The target is a cell division inhibitor from Thalassotalea.

Target sequence: MNNLTTVSTTAKRPIHWLNVKSIQEVSQASLQYVDICKRHALDKKWVLLVNPEGEAIAALNDLPHLDKSKILKVNTTKTPVSFDNIKSALCKGNCSAVVLCNPCLKQQEIAELQKYARLGKTECVVLTNNKTIH

Starting minibinder: DSEIEELLFQFILLVITYLDPDEEISEEDFKVVNRIAQLLENVEDSGKPASEIDFKKLEEIIKEFENSPFKEALQKFIDEFKKAQ

A model of the two together, with the target as the first chain:
């Protein structure tokens, strides 16, 4: 006789609401964008990319199975995206993911992003150019 | 041009903050947002000033939204931007 178990349905979410990654090359950034977009492909929500490198974005155009209409891009060269705007994008809940490329944020502000990401059920990924020379 | 960067940023912010997260966005409305974003990005990438935006085309695309409250909010946002030009 089969063991009948009631499976509790829960909303899927990333294990970590905040992922901070060091990216050295454009190809590493491209892989992250592709992976993030694929991870959220079935969500009926936006994927927001903040200041992505243009060369790294090209990899998304080569994915015929990816619905690119869910991907939004913001480029700011004069005034960085403020912490308050990032907080709003995360906690409102209309994005499945927000990707911050080299954000102009203090370490304390970056650490706080996890709280807002969790509140909005929005994965926050921070891609930084962090080079340490010894 | 800083004006077109700011317009595109404010458009995106409106898109992601306006809707109640309990409302599903239709597939058509996802595509309409993308078309508007592409129109604005093309102007930004060409280095043209915000005054060269084809507002007639932009407003035609806005009318394709199925979500009427969002369509109205977006049209109001565009009207205010045009007045500042």
């Amino acid at each position: 006789m089969n063991n009948l178990t009631t499976v509790s349905t829960t909303a899927k979410r990333p294990i970590h609401w905040l992922n901070v990654k060091s990216i050295q090359e454009v190809s590493q950034a491209s892989l992250q964008y592709v992976d993030i977009c694929k991870r959220h492909a079935l969500d009926k929500k936006w994927v927001l990319l903040v200041n992505p490198e243009g060369e790294a974005i090209a990899a998304l155009n080569d994915l015929p199975h990816l619905d690119k209409s869910k991907i939004l891009k913001v480029n700011t060269t004069k005034t960085p995206v403020s912490f308050d705007n990032i907080k709003s994008a995360l906690c409102k809940g209309n994005c499945s993911a927000v990707v911050l490329c080299n954000p102009c944020l203090k370490q304390q502000e970056i650490a706080e992003l996890q709280k807002y990401a969790r509140l909005g059920k929005t994965e926050c990924v921070v891609l930084t150019n962090n080079k340490t020379i010894h | 041009d800083s004006e077109i960067e700011e317009l595109l940023f404010q458009f995106i912010l409106l898109v992601i903050t306006y809707l109640d997260p309990d409302e599903e966005i239709s597939e058509e409305d996802f595509k309409v947002v993308n078309r508007i974003a592409q129109l604005l990005e093309n102007v930004e990438d060409s280095g043209k000033p915000a005054s060269e935006i084809d507002f007639k085309k932009l407003e035609e695309i806005i009318k394709e939204f199925e979500n009427s409250p969002f369509k109205e909010a977006l049209q109001k946002f565009i009207d205010e931007f045009k007045k500042a030009q």

All structures and binding outcomes here are computed predictions, not assay measurements.

## Mutant 1

The binder takes phenylalanine in place of Leu8, threonine for Ile12, asparagine for Pro21 and histidine for Glu27. Ile12 rests against target Leu72 and Val74, and Pro21 against target Gly93. Is this predicted to improve on the starting design, the current parent?

Result: No, a step backward. Thr12 keeps the same neighbors but may suit their nonpolar surface less well, while Asn21 loses contact.

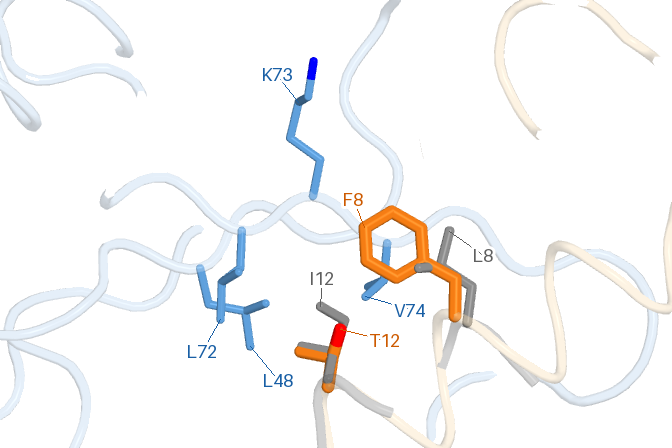
Threonine for Ile12 and phenylalanine for Leu8 (old gray, new orange) beside target Leu72, Lys73 and Val74 (blue). These views use one predicted model apiece and draw its polar contacts as dashes; the text follows the consensus of the predictions, so the two can differ.

## Mutant 2

Binder Ile16 touches target Trp46, Ala89 and Cys95, Val33 meets target Trp46, and Asn34 meets target Ser69. What is expected from threonine in place of Ile16, leucine for Val33 and lysine for Asn34?

Result: Probably improved binding, and this becomes the parent. Thr16 still touches target Cys95, and Leu33 target Trp46. Lys34 also reaches that tryptophan and hydrogen-bonds to the target's Ile71 backbone. Its length may help, though no swap is tested alone.

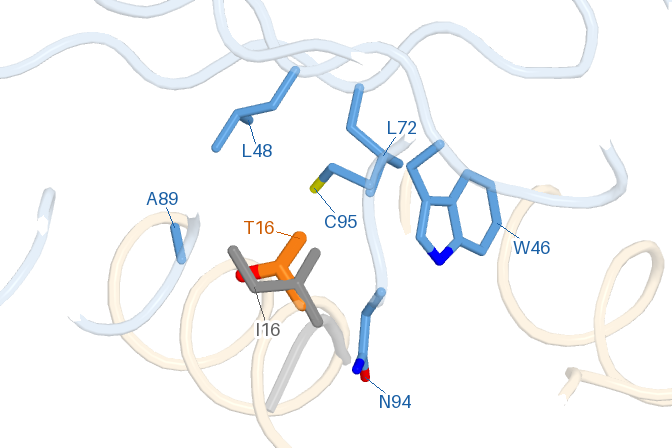
Threonine for Ile16 beside target Trp46, Ala89 and Cys95.

## Mutant 3

Binder Thr17 touches target Ser88 and Lys92, while Glu41 hydrogen-bonds to the target's Lys73 backbone. Does alanine in place of Thr17, with isoleucine for Leu19 and arginine for both Glu27 and Glu41, raise, lower or preserve predicted binding?

Result: It lowers it sharply, leaving no reliable pose. The arginines may repel target Lys44 and Lys73.

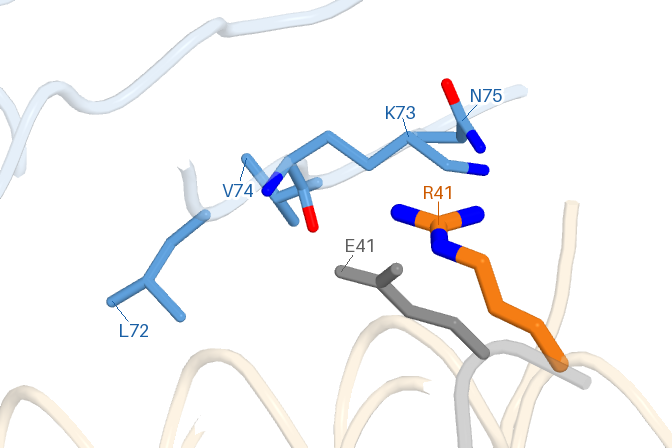
Arginine for Glu41, overlaid on the parent's pose, near target Lys73.

## Mutant 4

Binder Asp20 forms a salt bridge with target Lys92, and Glu44 hydrogen-bonds to target Asn75. Will predicted binding weaken with alanine in place of Leu8, serine for Asp20 and tyrosine for Glu44?

Result: Yes, greatly. The binder shifts, and Tyr44 meets target Thr77 and Lys78. Neutral serine cannot keep the salt bridge, though that loss may be only part of the cause.

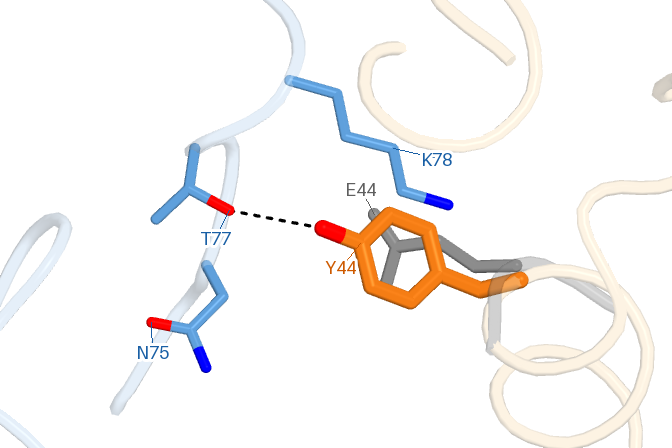
Tyrosine for Glu44 near target Asn75, Thr77 and Lys78, with the parent overlaid on the new pose.

## Mutant 5

Binder Phe30 and Lys34 both lean on target Trp46. Is serine in place of Thr17, with leucine for both Phe30 and Lys34 and lysine for Glu41, a predicted improvement?

Result: No, a large step backward, with no dependable placement. The leucines may cover the tryptophan poorly, and Lys41 may repel target Lys73.

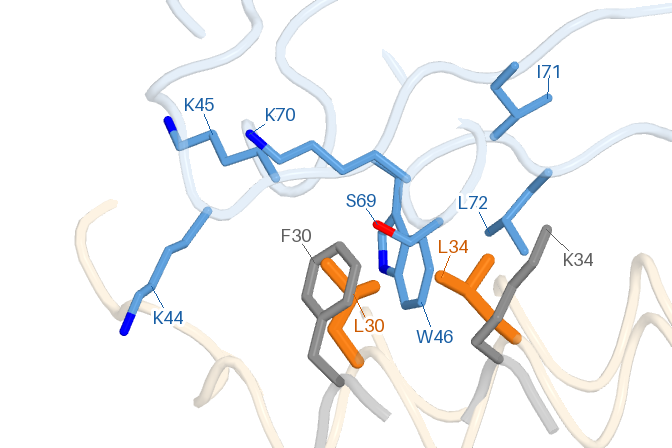
Leucines for Phe30 and Lys34, overlaid on the parent's pose, near target Trp46 and Lys70.

## Mutant 6

Binder Pro21 touches target Lys92, and Leu33 sits against target Trp46. What is expected from histidine in place of both Tyr18 and Leu33, isoleucine for Pro21 and leucine for Glu24?

Result: Probably much diminished binding. The pose is uncertain, but polar His33 may disrupt nonpolar packing, and losing proline may loosen the loop.

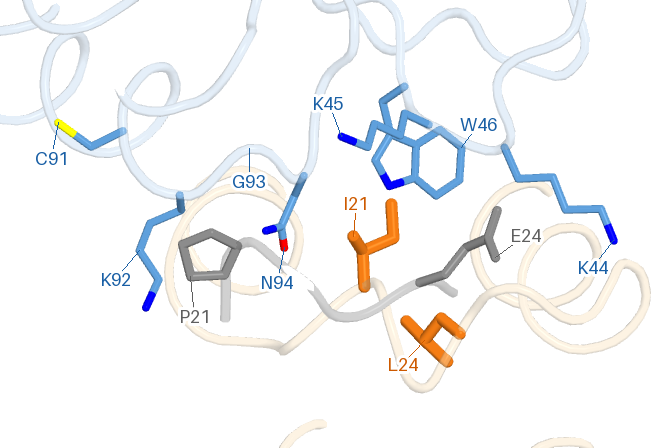
Isoleucine for Pro21 and leucine for Glu24, overlaid on the parent's pose, near target Lys44 and Lys92.

## Mutant 7

Binder Phe9 touches target Val74, Val81 and Asn85, the last shared with binder Leu13. Does leucine in place of Phe9, with methionine for Leu13, valine for Leu19 and asparagine for Asp20, raise, lower or preserve predicted binding?

Result: It roughly preserves it, and the parent stays. Leu9 keeps the target valines, and Met13 the asparagine. Val19 and Asn20 lose contact, suggesting that the salt bridge to target Lys92 is dispensable here.

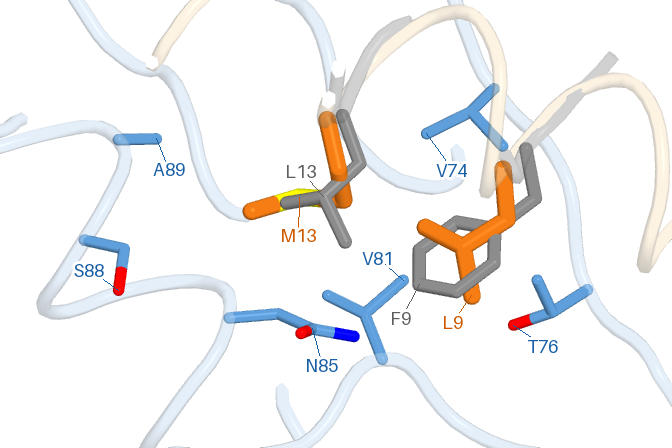
Leucine for Phe9 and methionine for Leu13 beside target Val74, Val81 and Asn85.

## Mutant 8

Binder Phe9 lies against the target valines, and Phe30 against target Lys45, Trp46 and Lys70. Will predicted binding weaken with tyrosine in place of Phe9, Glu27 and Phe30?

Result: Yes, greatly. Tyr9 gains a hydrogen bond to target Asn85, Tyr27 makes no lasting contact, and Tyr30 loses target Lys45. Burying hydroxyls may be costly, but these modest changes do not explain the drop.

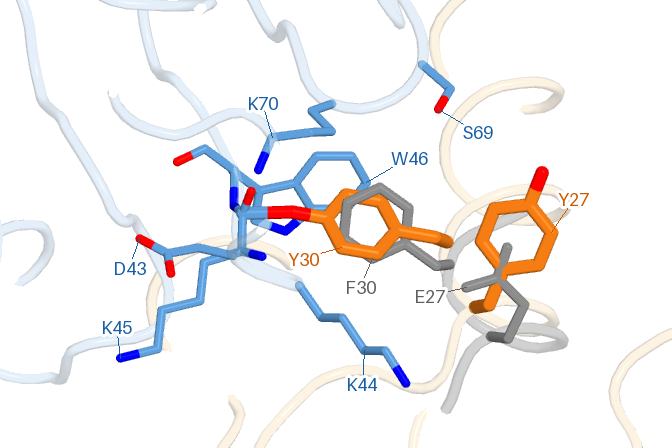
Tyrosines for Phe30 and Glu27 near target Lys44, Trp46 and Lys70.

## Mutant 9

Binder Thr16 nestles against target Cys95, while Glu41 and Glu44 hydrogen-bond to target Lys73 and Asn75. Is isoleucine in place of Phe9, with glutamine for Thr16, tyrosine for Glu41 and asparagine for Glu44, predicted to beat the parent?

Result: No, it falls far behind, without a trustworthy pose. The larger Gln16 and Tyr41 may crowd the interface.

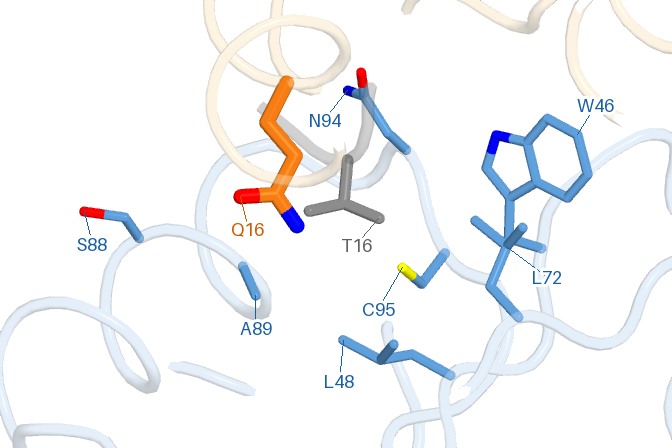
Glutamine for Thr16, overlaid on the parent's pose, near target Trp46 and Cys95.

## Mutant 10

Binder Val15 and Phe30 contact target Trp46, and Glu41 holds target Lys73. What is expected from alanine in place of Val15, histidine for Phe30 and aspartate for Glu41?

Result: Probably far weaker binding. The binder moves, Ala15 only grazes the tryptophan, and His30 and Asp41 disengage. Lost nonpolar cover and shorter reach are plausible causes.

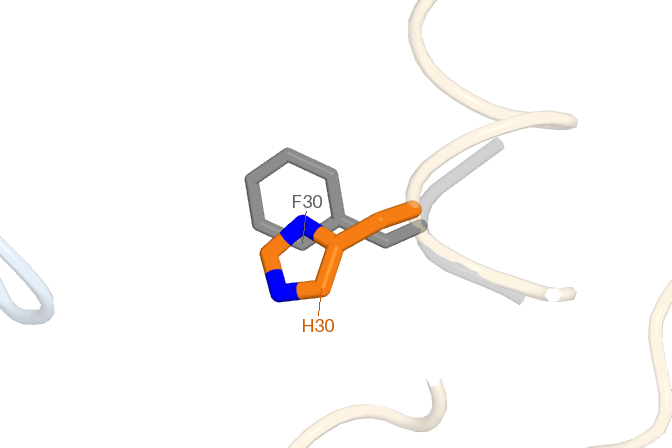
Histidine for Phe30, with the parent overlaid on the new pose and no target residue close enough to draw.

## Mutant 11

Binder Glu5 hydrogen-bonds to target Thr77, and Leu33 touches target Trp46. Does methionine in place of both Glu5 and Leu19, with threonine for Leu33 and histidine for Glu41, raise, lower or preserve predicted binding?

Result: It lowers it steeply, and no clear pose emerges. Methionine cannot reproduce glutamate's hydrogen bonding, and Thr33 may be too small and polar for the tryptophan.

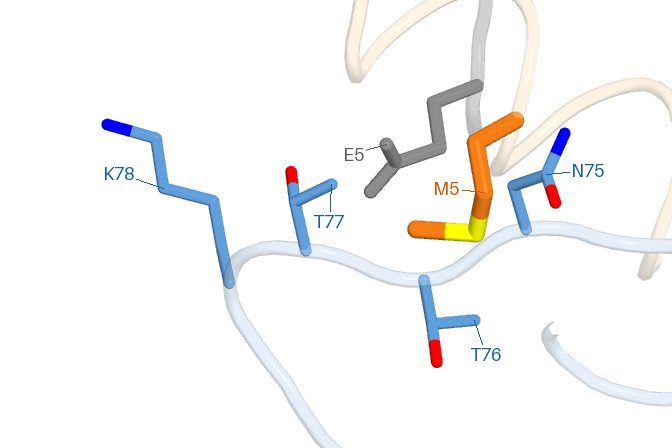
Methionine for Glu5, overlaid on the parent's pose, near target Asn75 and Thr77.

## Mutant 12

Binder Lys34 touches target Trp46, Ser69 and Ile71. Will predicted binding weaken with isoleucine in place of Phe9, glutamine for Leu19 and aspartate for Lys34?

Result: Yes, by a wide margin. Ile9 leaves target Val74 for Thr76 and Thr79, and Asp34 retains only target Ser69. A short acid probably cannot replace lysine's long carbon chain against the tryptophan.

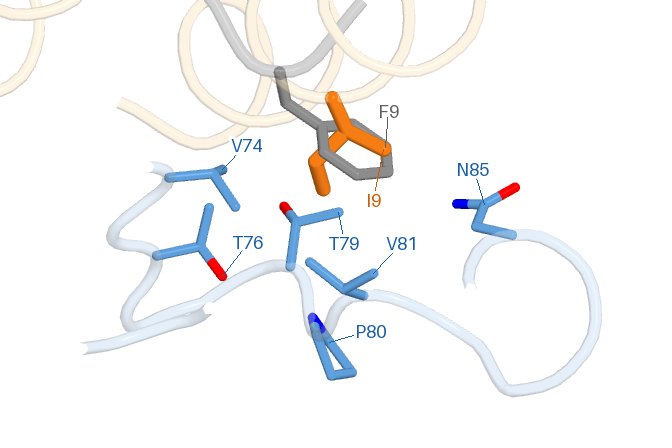
Isoleucine for Phe9 beside target Thr76, Thr79 and Val81.

## Mutant 13

Binder Thr16 meets target Cys95, and Thr17 meets target Ser88 and Lys92. Is histidine in place of Thr16, with tyrosine for Thr17, asparagine for Tyr18 and arginine for Glu44, a predicted improvement?

Result: No, a major setback. In a shifted pose, His16 meets target Lys92 and Gly93, while Tyr17 and Asn18 lose contact. Added bulk may displace the helix, and Arg44 brings a like charge near target Lys73.

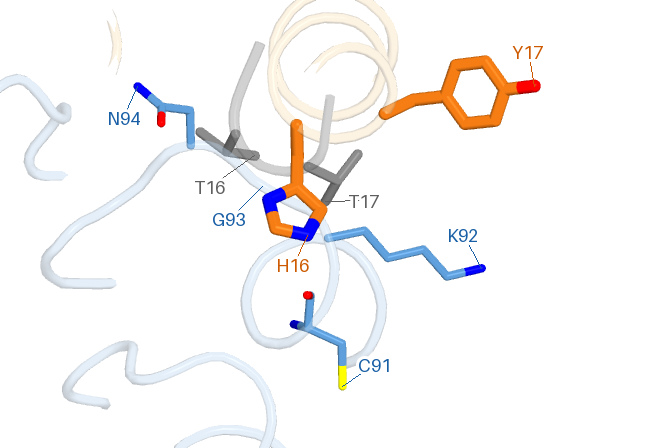
Histidine for Thr16 and tyrosine for Thr17 near target Lys92 and Gly93, with the parent overlaid on the new pose.

## Mutant 14

Binder Lys34, Glu41 and Glu44 hydrogen-bond to target Ile71, Lys73 and Asn75, respectively. What is expected from alanine in place of Pro21, leucine for Lys34 and aspartate for both glutamates?

Result: Probably much diminished binding, with the placement unresolved. Leucine's side chain cannot hydrogen-bond, and the aspartates may fall short of their partners.

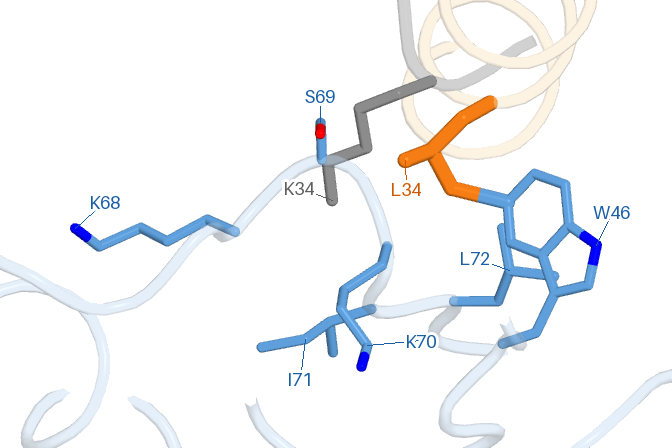
Leucine for Lys34 near target Trp46, Ser69 and Ile71.

## Mutant 15

Binder Val15 and Phe30 touch target Trp46, and Asp20 pairs with target Lys92. Does phenylalanine in place of Val15, with tryptophan for Asp20, leucine for Phe30 and tyrosine for Glu44, raise, lower or preserve predicted binding?

Result: It lowers it drastically, giving no credible pose. Adding a ring at 15 while removing one at 30 may spoil the fit around target Trp46.

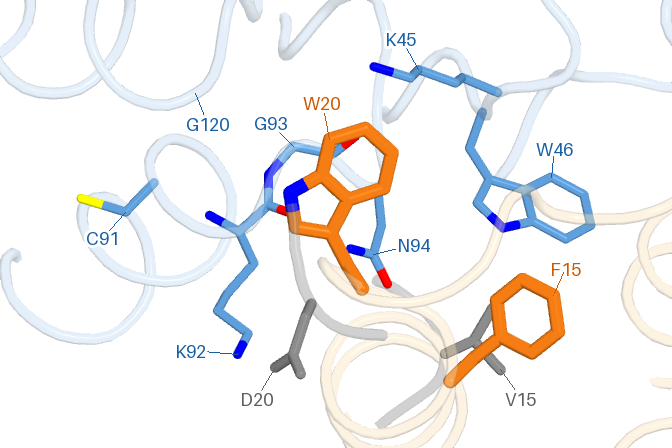
Tryptophan for Asp20 and phenylalanine for Val15, overlaid on the parent's pose, near target Trp46 and Lys92.

## Mutant 16

Binder Phe9 covers target Val74 and Val81, Ile12 touches target Leu48 and Leu72, and Glu27 grazes target Lys44. Will predicted binding weaken with valine in place of Phe9, alanine for Ile12, aspartate for Glu27 and glutamine for Glu41?

Result: No, it tightens, and this becomes the parent. Val9 meets target Val74 and Thr79. Ala12 makes little contact, but binder Phe11 now reaches target Leu72. Asp27 forms a salt bridge with target Lys44, and Gln41 hydrogen-bonds to the target backbone at Ile71 and Lys73. Smaller side chains may let the helix settle, though the swaps share the credit.

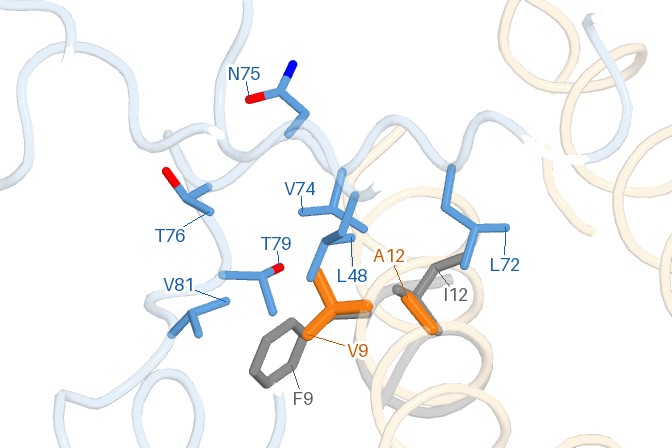
Valine for Phe9 and alanine for Ile12 beside target Leu72, Val74 and Thr79.

## Mutant 17

Binder Glu5 touches target Asn75, and Phe11 touches target Leu72. Is methionine in place of Glu5, with leucine for Phe11 and phenylalanine for Tyr18, predicted to improve on the parent?

Result: No, a large step backward, without a convincing pose. Methionine may suit the target's polar loop poorly, and Leu11 may lack the ring's reach.

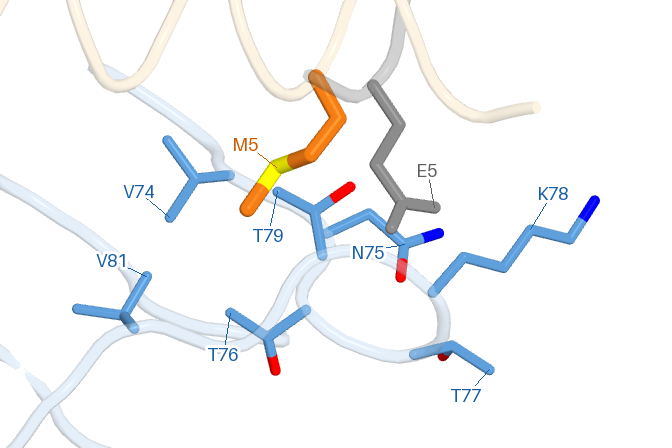
Methionine for Glu5, overlaid on the parent's pose, near target Asn75 and Thr77.

## What does this target want from a binder?

The best predicted design is mutant 16, which also carries the swaps of mutant 2: DSEIEELLVQFALLVTTYLDPDEEISDEDFKVLKRIAQLLQNVEDSGKPASEIDFKKLEEIIKEFENSPFKEALQKFIDEFKKAQ

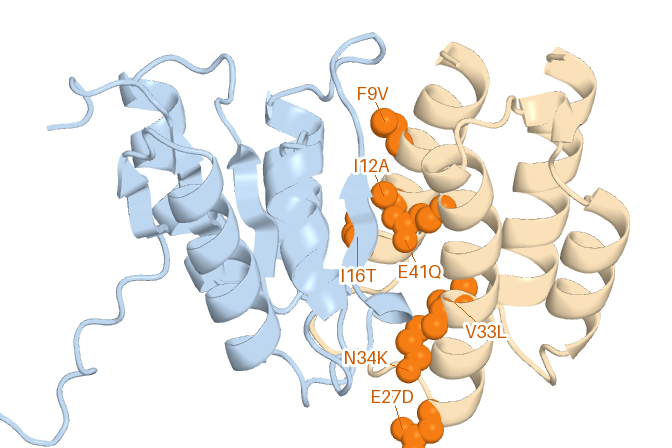
The final complex, with the target pale blue, the binder pale orange and side chains changed from the start as orange spheres.

The predictions favor nonpolar cover for target Trp46 from binder Val15, Phe30, Leu33 and the long chain of Lys34. Along the first helix, they favor compact Val9, Ala12, Thr16 and Thr17, with Phe11 against target Leu72. Around this core, they favor binder Gln41 for hydrogen bonds to the target backbone, Glu5 beside target Asn75, and acids facing target lysines, as Asp27 does at Lys44.

They disfavor positive charge at binder positions 41 and 44, bulk at 15 to 17, polar residues at 33, and the tested replacements for Phe30 and Lys34. Every mutant combines several swaps, so each preference is an inference.